Designing a minibinder against the Clostridium acetobutylicum ribonuclease P protein component

Target sequence: MKENRIRKNAEFRRVYRKGKSFSNRLLVLYVYKNYILKDINRIGISVSKKVGKSVVRSRVKRLIGESYRLNSSNLKKGHDFVIIARTACNGKRYSDIEDSIKNLFNKAGLVIYDEKNIT

Starting binder sequence: ENNEDIYFMEFESEEEETYFLMAPFVRAFKQQGMSDEEIIKEVLEEVGDVSEEVIEEIRRIIKEQ

Backbone model:
Amino acid sequence: MKENRIRKNAEFRRVYRKGKSFSNRLLVLYVYKNYILKDINRIGISVSKKVGKSVVRSRVKRLIGESYRLNSSNLKKGHDFVIIARTACNGKRYSDIEDSIKNLFNKAGLVIYDEKNIT
Amino acid sequence: ENNEDIYFMEFESEEEETYFLMAPFVRAFKQQGMSDEEIIKEVLEEVGDVSEEVIEEIRRIIKEQ
């Protein structure tokens, strides 16, 4: 619905206006603490227009969403995120997107390591 | 599953999308220490619109920082 879209876009605009950015060749990540919703993370996903036509951009959005969904359990809670796919995402595979997302959350200091994951 | 916590951003027009995307790219590139002219070049490459109106909006966002 138009009202929900406007409200959600405004919420995630605050994230990149007030948050910290981290980027690599494929993605830009914004991180902003949510002192009210401390037990969850929320993410807004957008794609640069130069990634491709509508169908290609929609696919890239879904790949980012799937990668986030499968990899978000290991993240510190209580944050709002924005991820923006850069033009270089054109033609990239799921694994490229997944590696890029993991890299950015690690740069942001948000990955939770337990004893099993320490090398 | 936390699909309710994932929002795929949507826009009514390509113009709205362009104006939405400019600010986050400008801020990210400025935080990396890029000059104003480097920021303009890189943001135009990401949004794909090189109109005079878009360039002036990028400059305005840079000054807001």

All structures and effects described here come from computational prediction, and none has been measured.

Round 1. E16->R/E46->Y/V47->L makes predicted affinity much lower, and the starting design remains the template. Binder E16 had a salt bridge to target R5, whereas the arginine sits near the like charge of target R13. Binder Y46 still touches target R86 but gives up the glutamate's salt bridge there and its hydrogen bonds to target S48 and T87. L47 finds no stable partner, and the pose shifts. Removing two acids from a basic surface is a plausible cause.

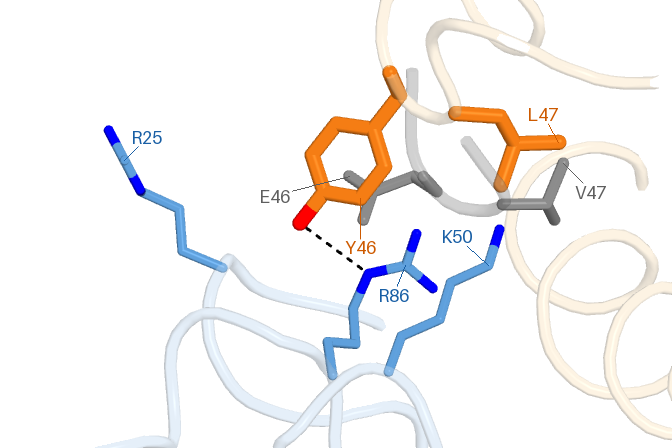
E46->Y/V47->L near target R25, K50 and R86, with the old binder overlaid on the new pose, old side chains gray, new ones orange and target residues blue. Here and below, any dashes link polar atoms that lie close in one sampled model; the text follows the consensus of the predictions, so the two can differ.

Round 2. E16->L/A23->E/V47->P is expected to reduce affinity sharply and is dropped. The binder again loses its salt bridge to target R5, and E23 only grazes target S21 and Y30 where alanine lay against target Y16. Proline at binder position 47 makes no lasting contact and may strain the second helix. The pose moves, and the blame cannot be divided.

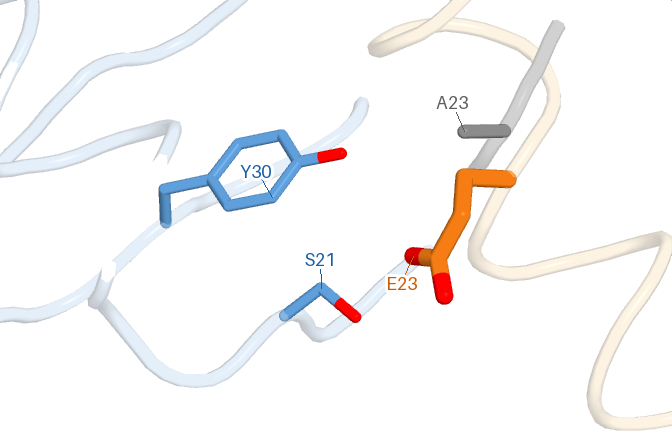
A23->E near target S21 and Y30, with the old binder overlaid on the new pose.

Round 3. I6->V/E10->R leaves predicted affinity about the same, so the template stands. Valine on the binder's strand keeps target I43 and Y68 but no longer reaches R69. Binder R10 leans on target R5 and retains the hydrogen bond to target N9, a main-chain bond that needs no particular side chain.

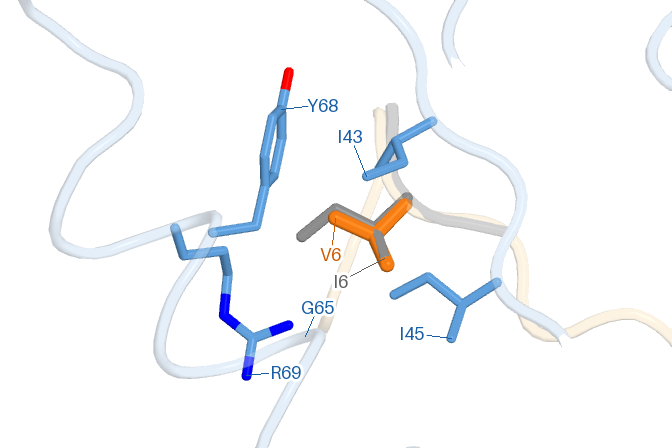
I6->V among target I43, I45, G65, Y68 and R69.

Round 4. E12->L/E16->Y/F29->L is predicted to diminish binding greatly and is discarded. In the template, binder E12 pairs with target K2 and R5, E16 with target R5, and F29 rests on target R86. The variant cannot be placed reliably on the target, so its new contacts are unknown. Losing both acids near target R5 may contribute.

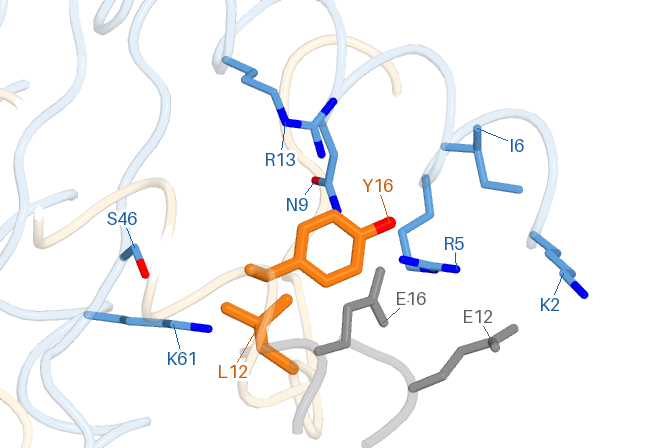
E16->Y/E12->L near target K2, R5, N9 and R13, with the variant overlaid on the earlier design's pose.

Round 5. With A23->Q/P24->V, predicted affinity is higher, and this design becomes the template. Both binder residues keep their partners: Q23 lies against target Y16, while V24 contacts target Y16, Y30 and I84 and preserves the main-chain hydrogen bond to Y30. Elsewhere, binder F20 gains target S46 and E10 gains target R5, while F8 and M9 give up some contacts. Replacing a proline may let the first helix settle better on this hydrophobic patch, but the contacts do not show which mutation helps.

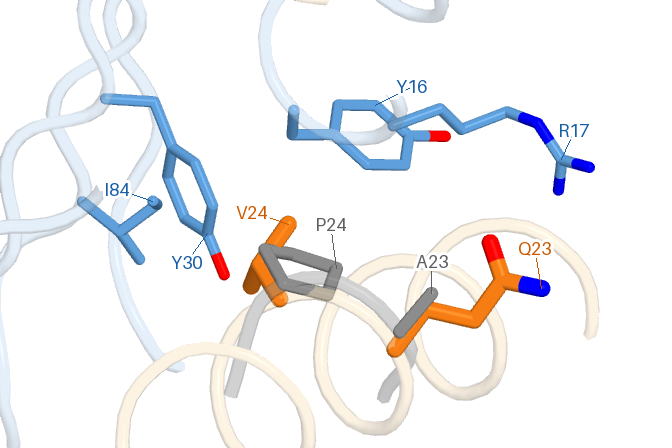
P24->V/A23->Q beside target Y16, R17, Y30 and I84.

Round 6. Y7->M/E12->Y/E46->N has no clear effect on predicted affinity and is not kept. Binder M7 loses the hydrogen bond to target N9 but still covers target K8 and F12 and pairs through its backbone with target I43 and I45. Binder Y12 trades its salt bridges for contact with the target's I6. Binder N46 loses the salt bridge to target R86 and the bonds to S48, yet still hydrogen-bonds to T87, suggesting that a compact polar residue can suffice.

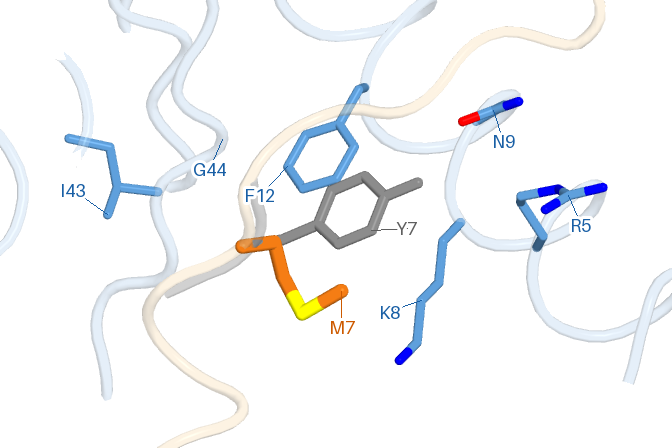
Y7->M near target R5, K8, N9, F12 and I43.

Round 7. E16->Q/V24->K/F25->I is expected to reduce affinity substantially, and the template is unchanged. Binder K24 loses target I84, while I25 keeps only I84 of the phenylalanine's partners, target V28, S48, I84 and R86. A charge and a smaller side chain probably cover this hydrophobic patch poorly. Binder position 16 has only marginal contact before and after, although an effect of its lost charge cannot be excluded.

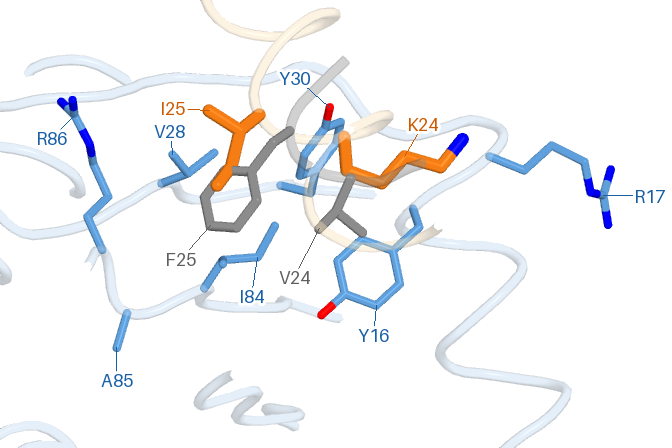
V24->K/F25->I against target Y16, V28, Y30, I84 and R86.

Round 8. Predicted affinity holds steady with L21->K/Q23->L, which is set aside. Binder K21 lies against target S48 as leucine did, and L23 takes over the contact with target Y16. Both positions seem to accept either a polar or a hydrophobic chain, and the amide of binder Q23 appears dispensable.

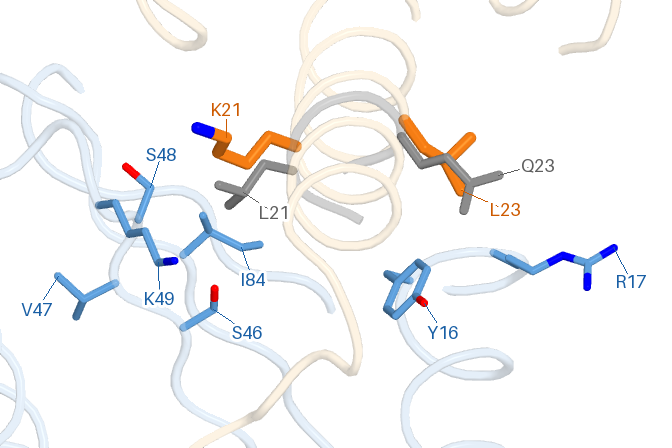
L21->K/Q23->L near target Y16, R17, S48 and K49.

Round 9. E42->S/E46->D is expected neither to enhance nor to reduce affinity, so the template stays. Serine gives up binder E42's salt bridge to target R86. Binder D46 no longer bonds to target S48 but keeps its own salt bridge to R86 and the hydrogen bonds to target T87. As with asparagine, the shorter chain apparently reaches what matters.

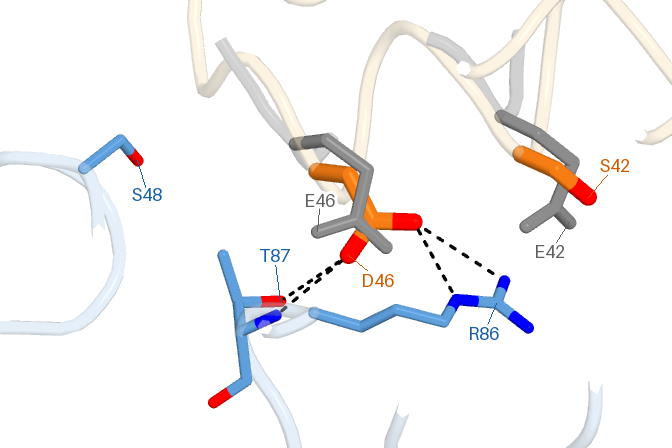
E46->D/E42->S beside target S48, R86 and T87.

Round 10. Y7->G/F11->I/G48->E leaves predicted affinity essentially level and is not adopted. Glycine removes the binder's contacts with target K8, N9 and F12, but the backbone pairing with target I43 and I45 survives. Binder M9 now touches target F12 and Y16, which may compensate. Binder I11 adds a main-chain hydrogen bond to target K49, while E48 only brushes target K50 and T87. Position 7 seems to matter chiefly for its backbone.

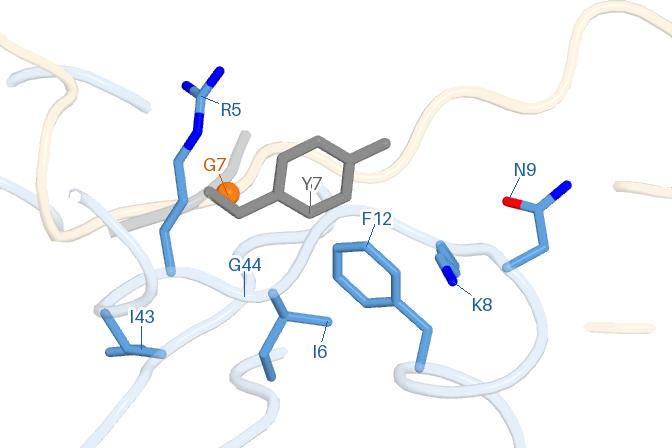
Y7->G near target R5, K8, N9, F12 and I43.

Round 11. For T18->D/V47->Q, predicted affinity is neither higher nor lower, and the template is retained. Binder D18 turns a hydrogen bond to target K49 into a salt bridge, and Q47 stays at the fringe near target K50. The ion pair brings no evident benefit, perhaps because water competes well for a flexible surface lysine.

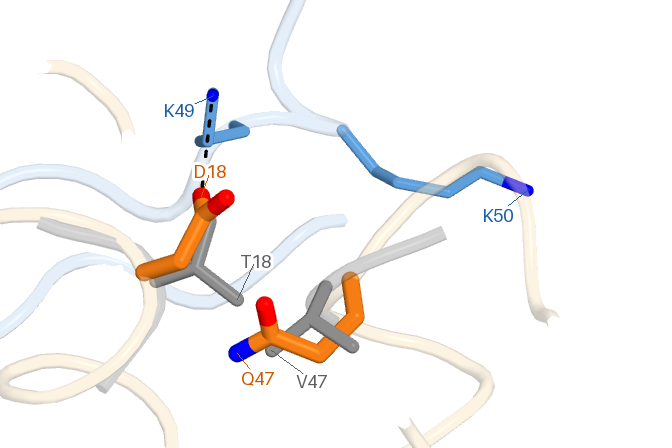
T18->D/V47->Q beside target K49 and K50.

Round 12. E4->G/E17->D/G48->Q is predicted to boost binding and gives the new template. Binder Q48 hydrogen-bonds to the backbone of target K50, a residue that glycine scarcely reached. Binder D17 rests on target S48 instead of K49, and G4 just grazes target N41. Binder M9 gains target F12 and V82, and E10 pairs with target K61, although E14 loses its salt bridge to target K49. The new hydrogen bond and the fuller packing of M9 may both help, but no mutation is isolated.

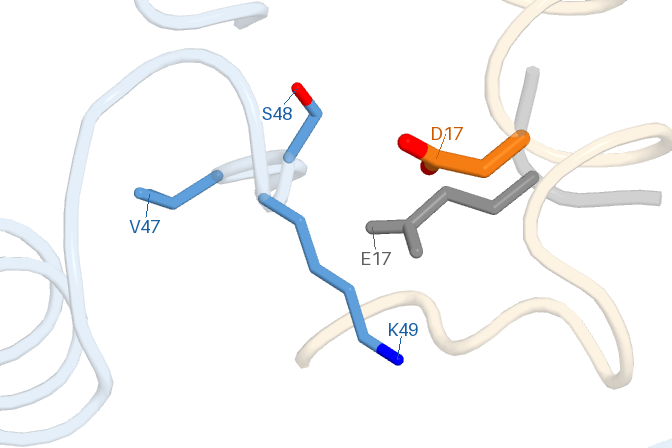
E17->D beside target V47, S48 and K49.

Round 13. E1->L/E42->R makes little difference to predicted affinity and is not carried forward. Binder position 1 stays clear of the target, and R42 abandons the salt bridge to target R86 without finding another partner. Together with the serine in round 9, this suggests that the acid at binder position 42 is optional.

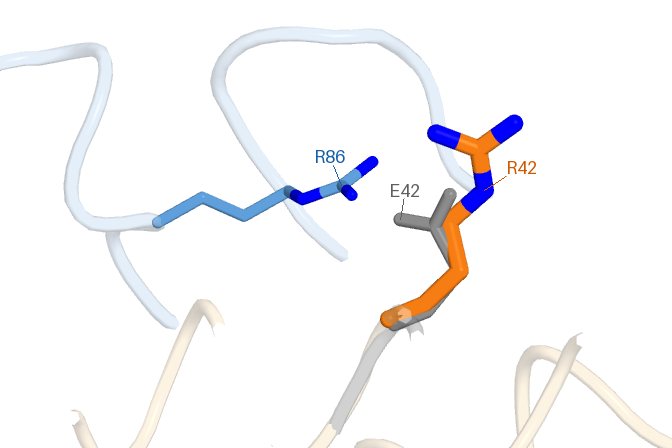
E42->R near target R86.

Round 14. Predicted affinity is about unchanged by E12->Q/E45->S, and the template remains. Binder Q12 loses the salt bridges to target K2 and R5, while S45 is as marginal to target T87 as the glutamate was. This agrees with round 6 and makes the loss of binder E12's charge alone an unlikely explanation for round 4.

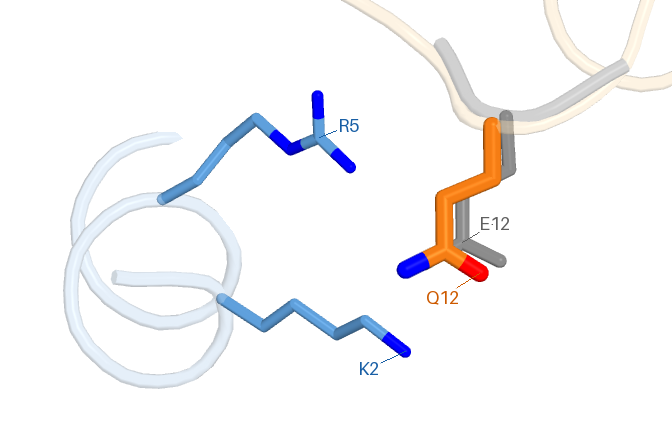
E12->Q near target K2 and R5.

Round 15. E1->Q/F29->W is expected to leave affinity much as it is, and is not kept. Binder W29 preserves the contact with target R86 and adds a hydrogen bond to target S23, while Q1 stays off the interface. Either aromatic ring can lie against an arginine, which may be why the exchange is tolerated.

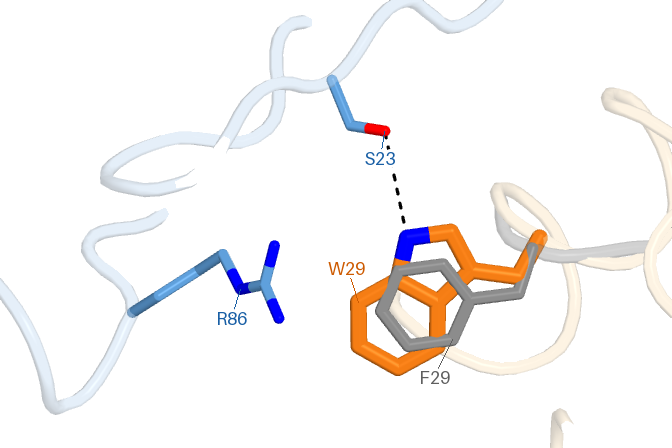
F29->W with target S23 and R86.

Round 16. With I6->W/T18->W/F29->E, predicted affinity is far lower, so the template stands. Binder W6 keeps target I43, I45, G65 and R69 but loses Y68. Nearby, binder Y7 loses its hydrogen bonds to target R5 and N9, as though the bulky ring disturbs the strand. Binder W18 finds no stable partner, and E29 fails to engage target R86 despite its opposite charge. Crowding at position 6 and the missing ring at 29 are both plausible causes.

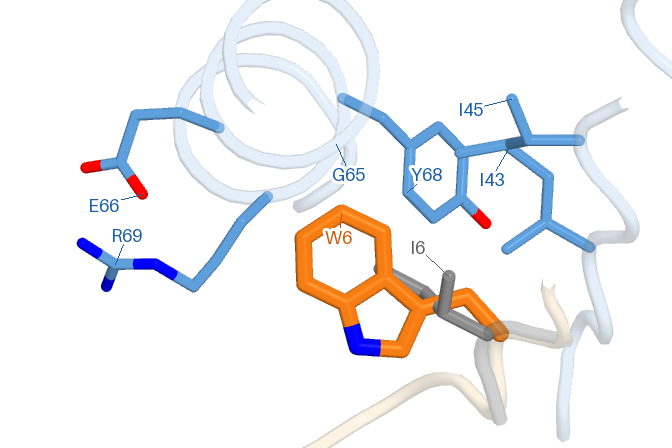
I6->W among target I43, I45, G65, Y68 and R69.

The best design is the round 12 template, which carries E4->G/E17->D/A23->Q/P24->V/G48->Q. Its interface is modelled with confidence, and its predicted affinity is much higher than that of the starting design.

Final binder sequence: ENNGDIYFMEFESEEEDTYFLMQVFVRAFKQQGMSDEEIIKEVLEEVQDVSEEVIEEIRRIIKEQ

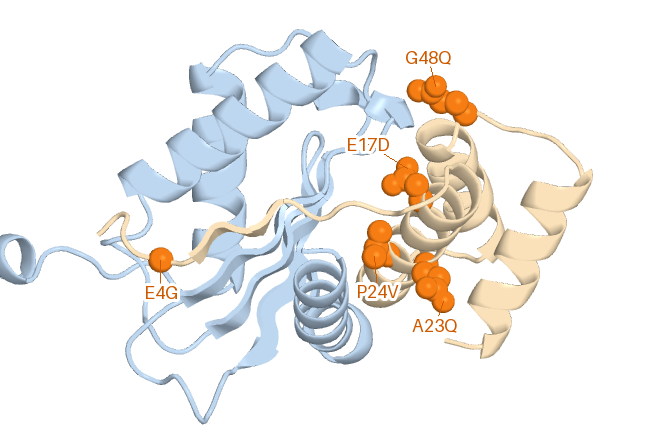
The final complex, with the target pale blue, the binder pale orange and the side chains that differ from the start as orange spheres.

The predictions favor a binder strand whose backbone, at positions 5, 7 and 9, pairs with target I43 and I45. Position 6 suits isoleucine or valine against target I43 and Y68, with tryptophan a risk. Binder F8 and M9, never varied, add hydrophobic packing, while the side chain at 7 is forgiving.

On the binder's first helix, the favored arrangement is F20, V24 and F25 over target Y16, V28, Y30 and I84, with phenylalanine or tryptophan at 29 against target R86. Lysine at 24, isoleucine at 25 and nonaromatic residues at 29 appear only in designs with much lower predicted affinity, always alongside other mutations. Glutamine or leucine serves at 23. Farther along the binder, position 46 favors glutamate, aspartate or asparagine beside target R86 and T87, and glutamine at 48 can reach the backbone of target K50.

Although the target is strongly basic, individual salt bridges from binder positions 12, 18 and 42 appear to count for little. Binder E16 is safest left alone: every design that replaces it has much lower predicted affinity, though none tests it singly and its salt bridge is absent from the final model. Overall, the predictions favor preserving strand pairing and close hydrophobic packing over adding charge or bulk.